# Fitting a nanobody to acylphosphatase

An aspartate stands on a helix of acylphosphatase from Actinomycetes, a negative charge among small, nonpolar neighbours. That helix, a nearby strand and several loops form the site for a nanobody binder.

Target sequence: MIRVRAVVTGTVQGVGFRYATYREAQRLGLAGLVRNQADGGVEVEAEGDADAVGQLVTWLKAGPAHARVRQVRVSGREPRGDTGFEVEGDT

Starting nanobody: QLQLVESGGGLVQAGGSMRLSCAASGSTSFTLMGWHRQAPGKQRELVAAIINGEPLYDDSVKGRFTISRDNTKNTVYLQMNSLKVEDTAVYYCARYEKGYGGKTYWGQGTQVTVSS

The two are predicted to dock like this:
Amino acid sequence: MIRVRAVVTGTVQGVGFRYATYREAQRLGLAGLVRNQADGGVEVEAEGDADAVGQLVTWLKAGPAHARVRQVRVSGREPRGDTGFEVEGDT
Amino acid sequence: QLQLVESGGGLVQAGGSMRLSCAASGSTSFTLMGWHRQAPGKQRELVAAIINGEPLYDDSVKGRFTISRDNTKNTVYLQMNSLKVEDTAVYYCARYEKGYGGKTYWGQGTQVTVSS
Repeated sequence: MIRVRAVVTGTVQGVGFRYATYREAQRLGLAGLVRNQADGGVEVEAEGDADAVGQLVTWLKAGPAHARVRQVRVSGREPRGDTGFEVEGDT
Repeated sequence: QLQLVESGGGLVQAGGSMRLSCAASGSTSFTLMGWHRQAPGKQRELVAAIINGEPLYDDSVKGRFTISRDNTKNTVYLQMNSLKVEDTAVYYCARYEKGYGGKTYWGQGTQVTVSS
């Protein structure tokens, strides 16, 4: 089990990115969260099976059809035992 | 019984290079392996992983570190170039059990110390 934090930049807000990430995370059996950042980015934290986390990170590089992903910056994190994947609002 | 044995750590000057190795015994699969590190006073954090042949790097090491493996030897490597003082940590090899709720198996760790 691993956990990562990914910050997605580009044209990624207002294009269904958070909902699409939630769907992909559920398909992969991952726990964590997704939320918009004030600077226009999308923050994702995901934990679970290492293969599934890797697949989510690869998916984030493309995103949903109308997103324009410029960069995905990944940081390692310690798993915290989340049991579901949440869509959060703006902070 | 799975055992992970790290080697290659030690003292190196900033800007230098070092290669870590991790040999797995009793393993049947090498598709889910990685390196983590723990600096003094910090939590252990992912540095790099190989996931189905695809490398995943922490942003702070991308471009400087390269993870690779040799499936014929059940060995994973971490090539560390352009080392910085902040790379000083104990480096742990990890193998991730596949599946939901799968365990992580850890090596004993190897100290990497980067001096200025």

Every structure and binding outcome here comes from computation rather than experiment. Residues are numbered sequentially along each chain, not by an antibody scheme.

The aspartate is target Asp51. At the start, binder Leu32 and Ile51 rest against it, and binder Asn52 hydrogen-bonds to it. The nanobody's CDR3 loop reaches the target's N-terminus, while binder Asp58 and Asp59 lie along the strand. Each candidate mutates the running best, initially this starting nanobody.

## CDR3 and CDR1

Binder Tyr96 lies against target Ile2 and Ala50, and binder Tyr100 grazes target Gly29. True or false: Y96L with Y100T would cost some binding? True, the predicted loss is large, and no reliable pose emerges. Leucine may fill the tyrosine's space poorly, but either mutation could be responsible.

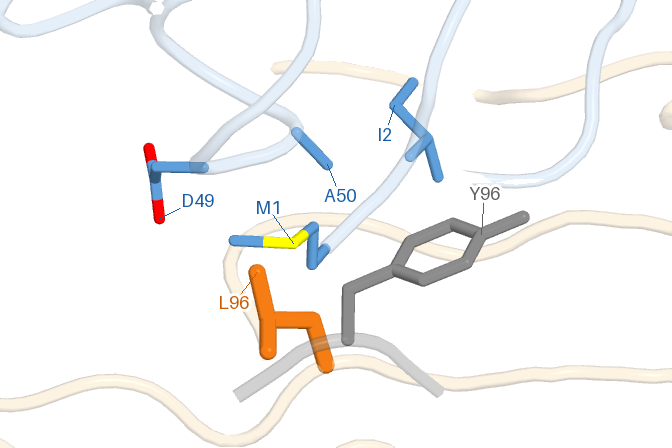
Y96L is laid onto the earlier pose, old side chain gray and new orange, with target Met1, Ile2, Asp49 and Ala50 in blue. Only one of the repeated predictions is pictured each time, with dashes for its possible hydrogen bonds; a bond that most other predictions lack is treated as absent in the text.

Binder Thr28, in CDR1, has no steady contact with the target. Is the T28I candidate going to bind worse? No, it is predicted to bind better, and becomes the running best. Ile28 makes no steady contact either. Elsewhere, binder Asn52 adds packing and a backbone hydrogen bond to target Asp51, binder Tyr100 bonds to the backbone of target Asp82, and binder Leu56 leaves target Val74. The effect seems indirect.

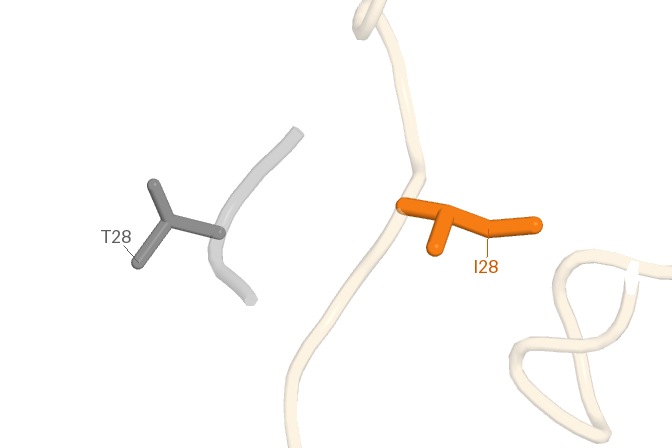
T28I is shown with the old binder laid onto the new pose and no target residue close enough to draw.

## The helix and its bordering loops

Binder Asn52 now meets target Asp51 through packing and both backbone and side-chain hydrogen bonds. What does N52G do to the interaction? It loosens it in the model. Only the backbone bond survives, suggesting that the side chain contributes.

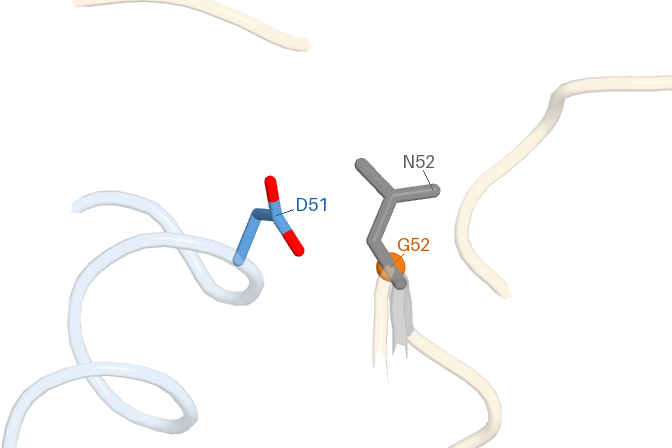
N52G is shown beside target Asp51.

Binder Tyr96 still sits on target Ile2 and Ala50. Does Y96W disrupt the association? Yes, the predicted disruption is severe, leaving no trustworthy pose. Aromatic character alone is evidently insufficient; tryptophan may be the wrong shape for this patch.

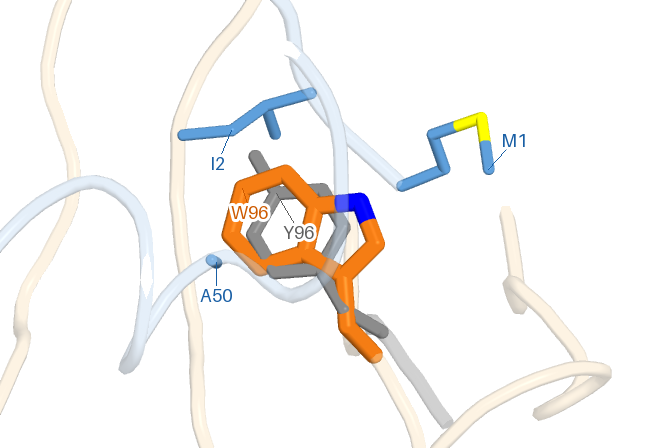
Y96W appears with target Met1, Ile2 and Ala50.

In the running best, binder Leu56 leans on target Val57. Would L56K hurt the binder's grip? Yes, predicted binding weakens greatly, and the nanobody cannot be placed with confidence. Burying a charge against valine probably costs too much.

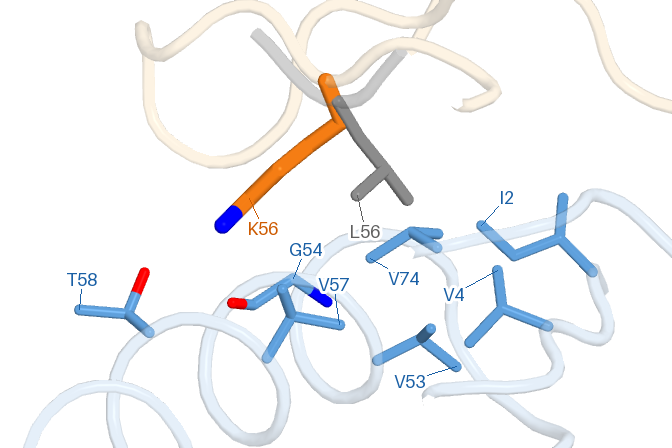
L56K is laid onto the earlier pose near target Val53, Val57 and Val74.

Binder Ile51 touches target Ala50, Asp51 and Gly54, while binder Asn52 bonds to the aspartate. Should I51L with N52L keep, gain or lose binding? The pair is expected to keep it, and the running best stands. Leu51 gives up target Gly54; Leu52 loses the side-chain hydrogen bond but retains packing and the backbone bond. That packing may suffice, or the mutations may offset each other.

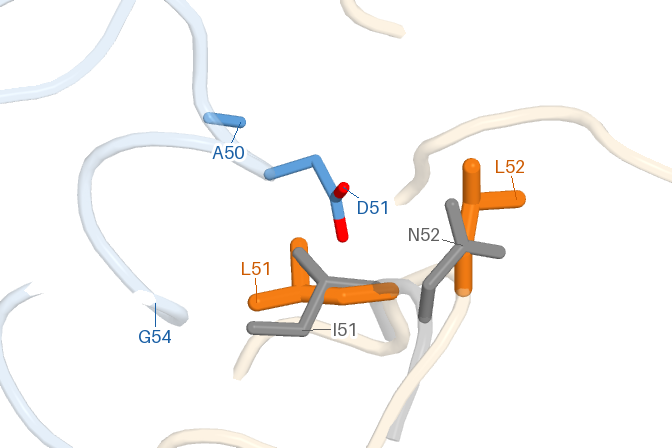
I51L and N52L are shown with target Ala50, Asp51 and Gly54.

Binder Glu97 just brushes target Asp49, and binder Asn52 holds target Asp51. True or false: N52L with E97R would cost binding? True, the computed loss is large, with no dependable pose. Arginine near an aspartate sounds attractive, but N52L now lacks I51L beside it, so neither mutation can be blamed alone.

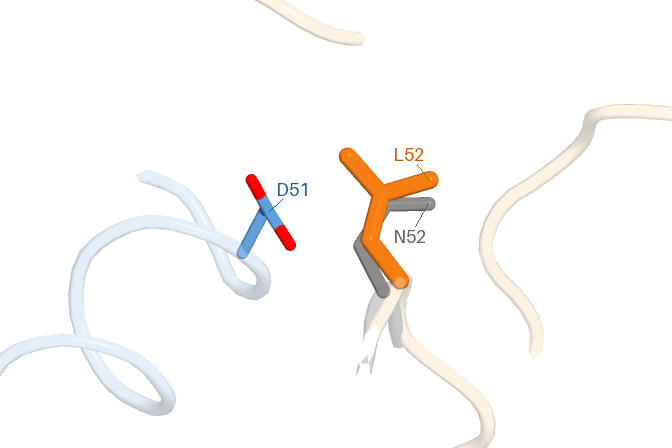
N52L appears next to target Asp51.

Binder Tyr57 skims target Val74, and the backbone of binder Gly99 hydrogen-bonds to target Asp49. Will Y57L with G99I bind worse? Yes, far worse by prediction, and its placement is uncertain. A branched side chain may distort a turn that glycine permits, though Y57L could also contribute.

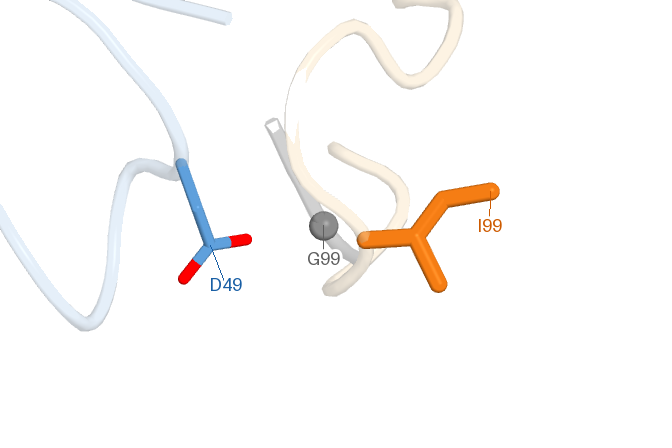
G99I is shown with target Asp49.

Binder Asn52 offers target Asp51 an amide. What does N52S, which offers a hydroxyl, do to the interaction? It tightens the predicted interaction and joins T28I in the running best. Serine keeps both kinds of hydrogen bond without pressing against the aspartate, and binder Glu45 gains contact with target Gly76. The shorter donor may fit more comfortably.

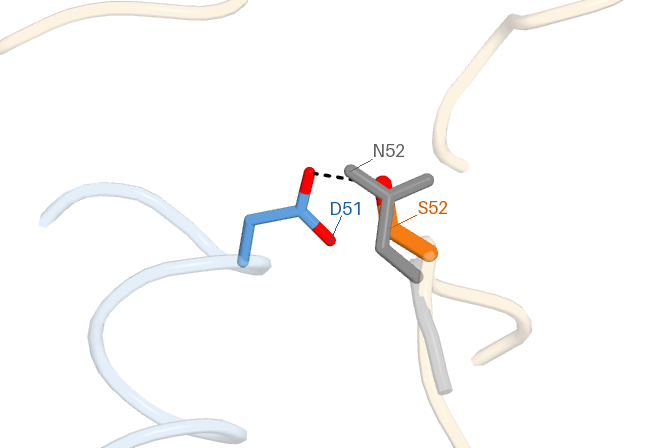
N52S is drawn beside target Asp51.

## From the strand back to the helix

Binder Asp58 hydrogen-bonds to the backbone of target Gly76, and binder Gly101 hardly reaches target Met1. Does D58S with G101V disrupt the association? Yes, modelled binding weakens. Ser58 only grazes target Val74, Ser75 and Gly76, and binder Val101 has no steady contact. Serine may be too short to make the bond, although its effect is not isolated.

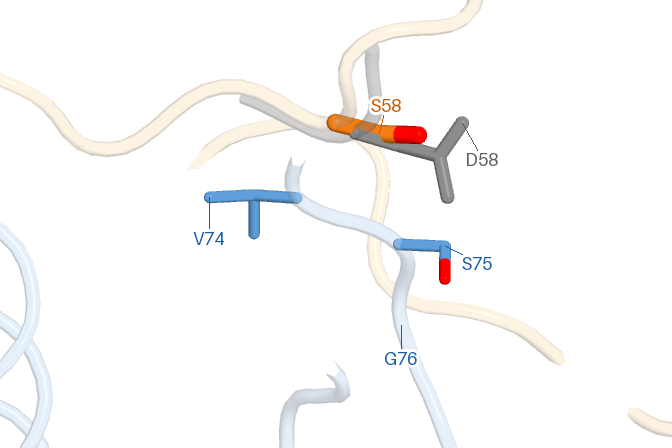
D58S appears alongside target Val74, Ser75 and Gly76.

Binder Ile51 covers target Ala50, Asp51 and Gly54, while binder Tyr100 now only brushes target Gly29, Asp82 and Thr83. Would I51K with Y100N hurt the grip? Yes, predicted binding drops sharply, with no convincing pose. Despite the nearby aspartate, this mostly nonpolar spot may suit lysine poorly; Y100N may share the blame.

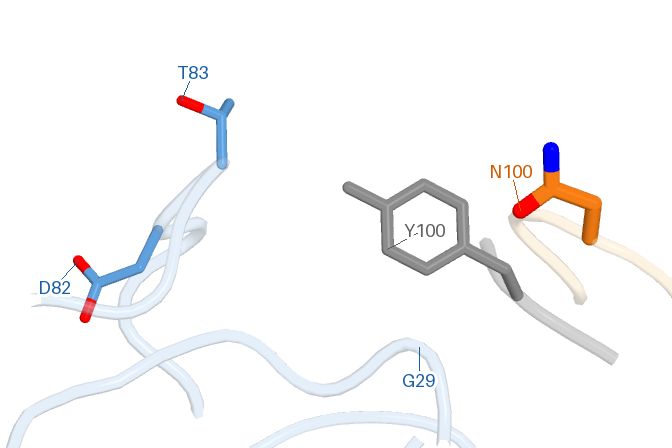
Y100N is laid onto the earlier pose near target Gly29, Asp82 and Thr83.

Binder Glu54 has no lasting target contact. Is E54F expected to keep, gain or lose binding? It is expected to lose a great deal. Phe54 settles on target Gly54, while binder Glu45 leaves target Gly76 and binder Lys62 parts from the like-charged target Lys61. The ring may shift the nanobody, but these contacts do not explain so large a loss.

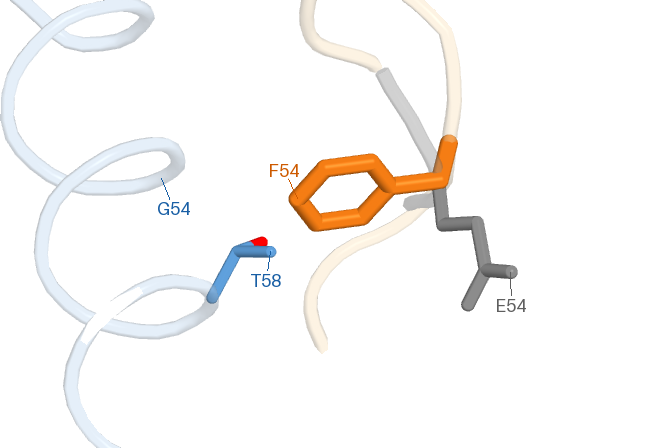
E54F is shown with target Gly54 and Thr58.

Binder Leu32 and Ile51 both press nonpolar side chains against target Asp51. True or false: L32N with I51L would cost binding? False; predicted binding improves, and both enter the running best. Asn32 hydrogen-bonds to the aspartate, and Leu51 rests only on target Ala50. Giving the carboxylate a polar partner plausibly helps, though the credit belongs to the pair.

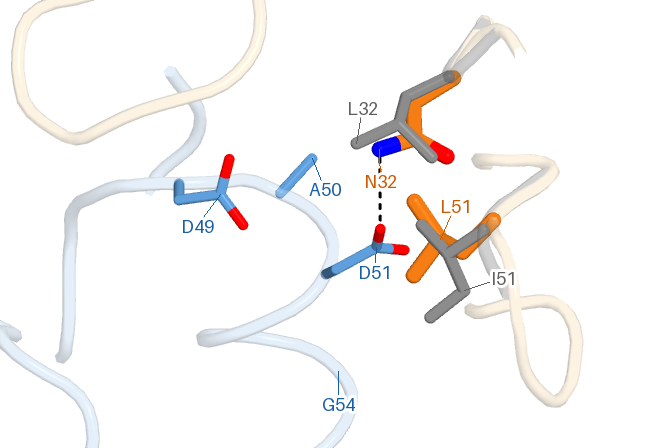
I51L and L32N appear with target Asp49, Ala50, Asp51 and Gly54.

Binder Leu51 now touches target Ala50, and binder Ser52 bonds to target Asp51. Is L51V with S52R going to bind worse? Yes, much worse in the model. Val51 contacts target Ala50 and Asp51; Arg52 lies against target Asp51 and Gln55 without a salt bridge. Losing serine's hydrogen bonds is a likely cause, though valine may matter too.

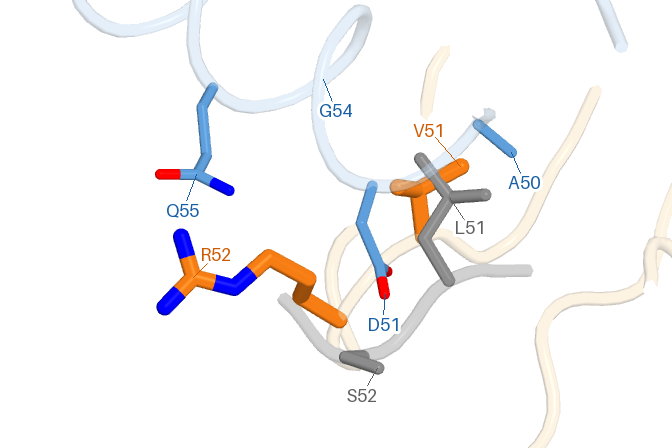
L51V and S52R are shown with target Ala50, Asp51, Gly54 and Gln55.

## The N-terminal rim and the aspartate

In the running best, binder Tyr100 lies on target Met1 and Gly48 and bonds to the backbone of target Asp82. What does Y100S do to the interaction? Nothing notable is predicted, and the mutation is not kept. Serine only brushes target Met1, Gly29, Gly48 and Asp49, so the ring's contacts appear dispensable.

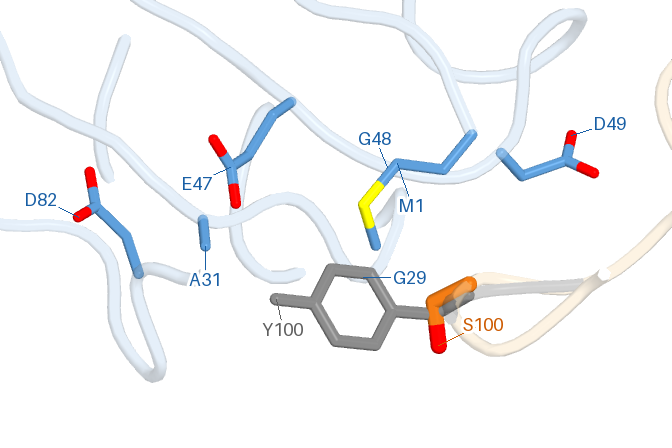
Y100S is drawn among target Met1, Gly29, Gly48, Asp49 and Asp82.

Binder Ser52 bonds to target Asp51, and binder Tyr100 retains its rim contacts. Does S52L with Y100S disrupt the association? Yes, the computed disruption is large. Leu52 scarcely reaches the aspartate and Ser100 grazes target Met1 and Asp49, although binder Asp58 gains contact with target Ser75. Since Y100S alone is tolerated, the hydrogen bonds lost with S52L are the likely cause.

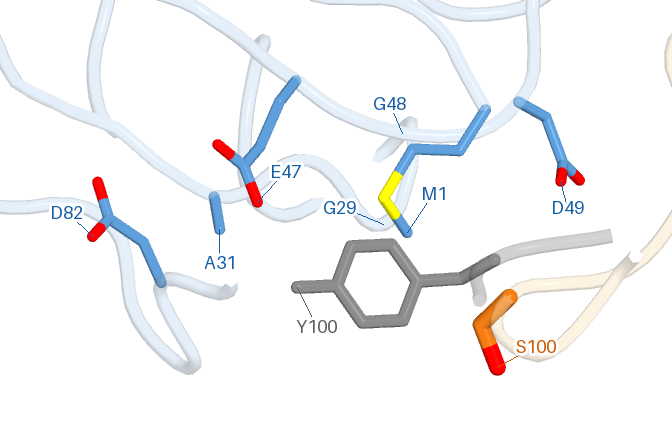
Y100S appears with target Met1, Gly48, Asp49 and Asp82.

Binder Tyr57 lightly touches target Val74, while binder Tyr100 meets target Met1, Gly48 and Asp82. Would Y57F with Y100M hurt the grip? No, predicted binding holds steady, and the running best is unchanged. Phe57 keeps the light touch and Met100 has no steady contact, again suggesting a forgiving rim.

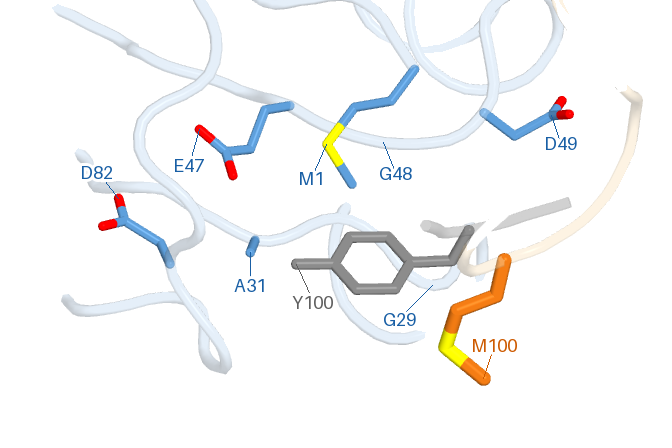
Y100M is shown with target Met1, Gly48 and Asp82.

Binder Ser52 engages target Asp51 through both hydroxyl and backbone. Should S52D keep, gain or lose binding? It is predicted to lose binding. Asp52 keeps the backbone bond and rests against the target aspartate, but a like charge replaces the hydroxyl's bond and probably repels it.

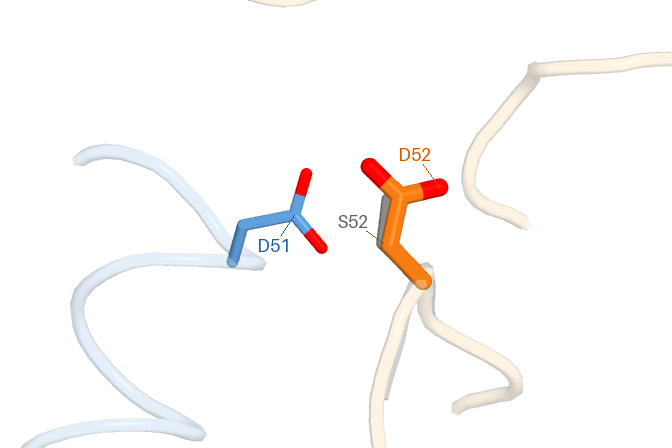
S52D appears beside target Asp51.

## The whole interface

The best design carries T28I, L32N, I51L and N52S. It has a confidently modelled interface and is predicted to bind far better than the start.

Final sequence: QLQLVESGGGLVQAGGSMRLSCAASGSISFTNMGWHRQAPGKQRELVAAILSGEPLYDDSVKGRFTISRDNTKNTVYLQMNSLKVEDTAVYYCARYEKGYGGKTYWGQGTQVTVSS

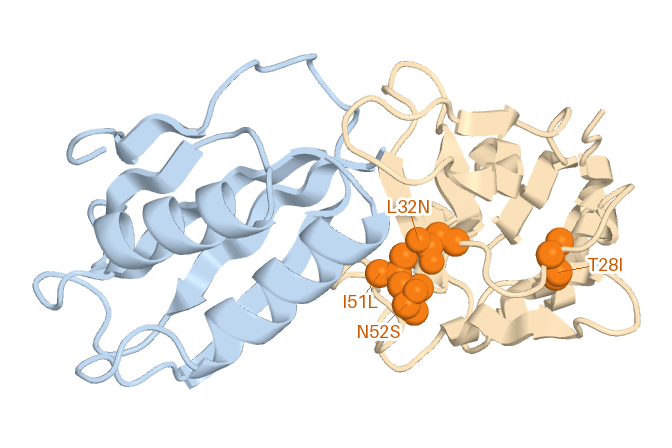
The final complex shows the target in pale blue and the binder in pale orange, with side chains that differ from the start as orange spheres.

The predictions favor compact hydrogen-bond donors around target Asp51: binder Asn32 and Ser52, accompanied by a salt bridge from binder Lys98. Glycine and aspartate at binder position 52 fare worse, as do the candidates with arginine or leucine there, except when N52L comes with I51L.

They also favor fitted nonpolar contacts nearby: binder Leu51 on target Ala50, binder Leu56 on target Val57, and binder Tyr96 on target Ile2 and Ala50. Along the strand, binder Asp58 bonds to the backbone of target Gly76, while binder Asp59, never mutated, pairs with target Arg73 and the backbone of target Val74. Binder Ile28 seems to help indirectly, and binder position 100 tolerates change despite its contacts.

In the binder, the predictions argue against lysine at 56, tryptophan at 96 and phenylalanine at 54. More tentatively, because the evidence comes from paired mutations, they discourage lysine at 51, a shorter side chain at 58 and bulk at Gly99.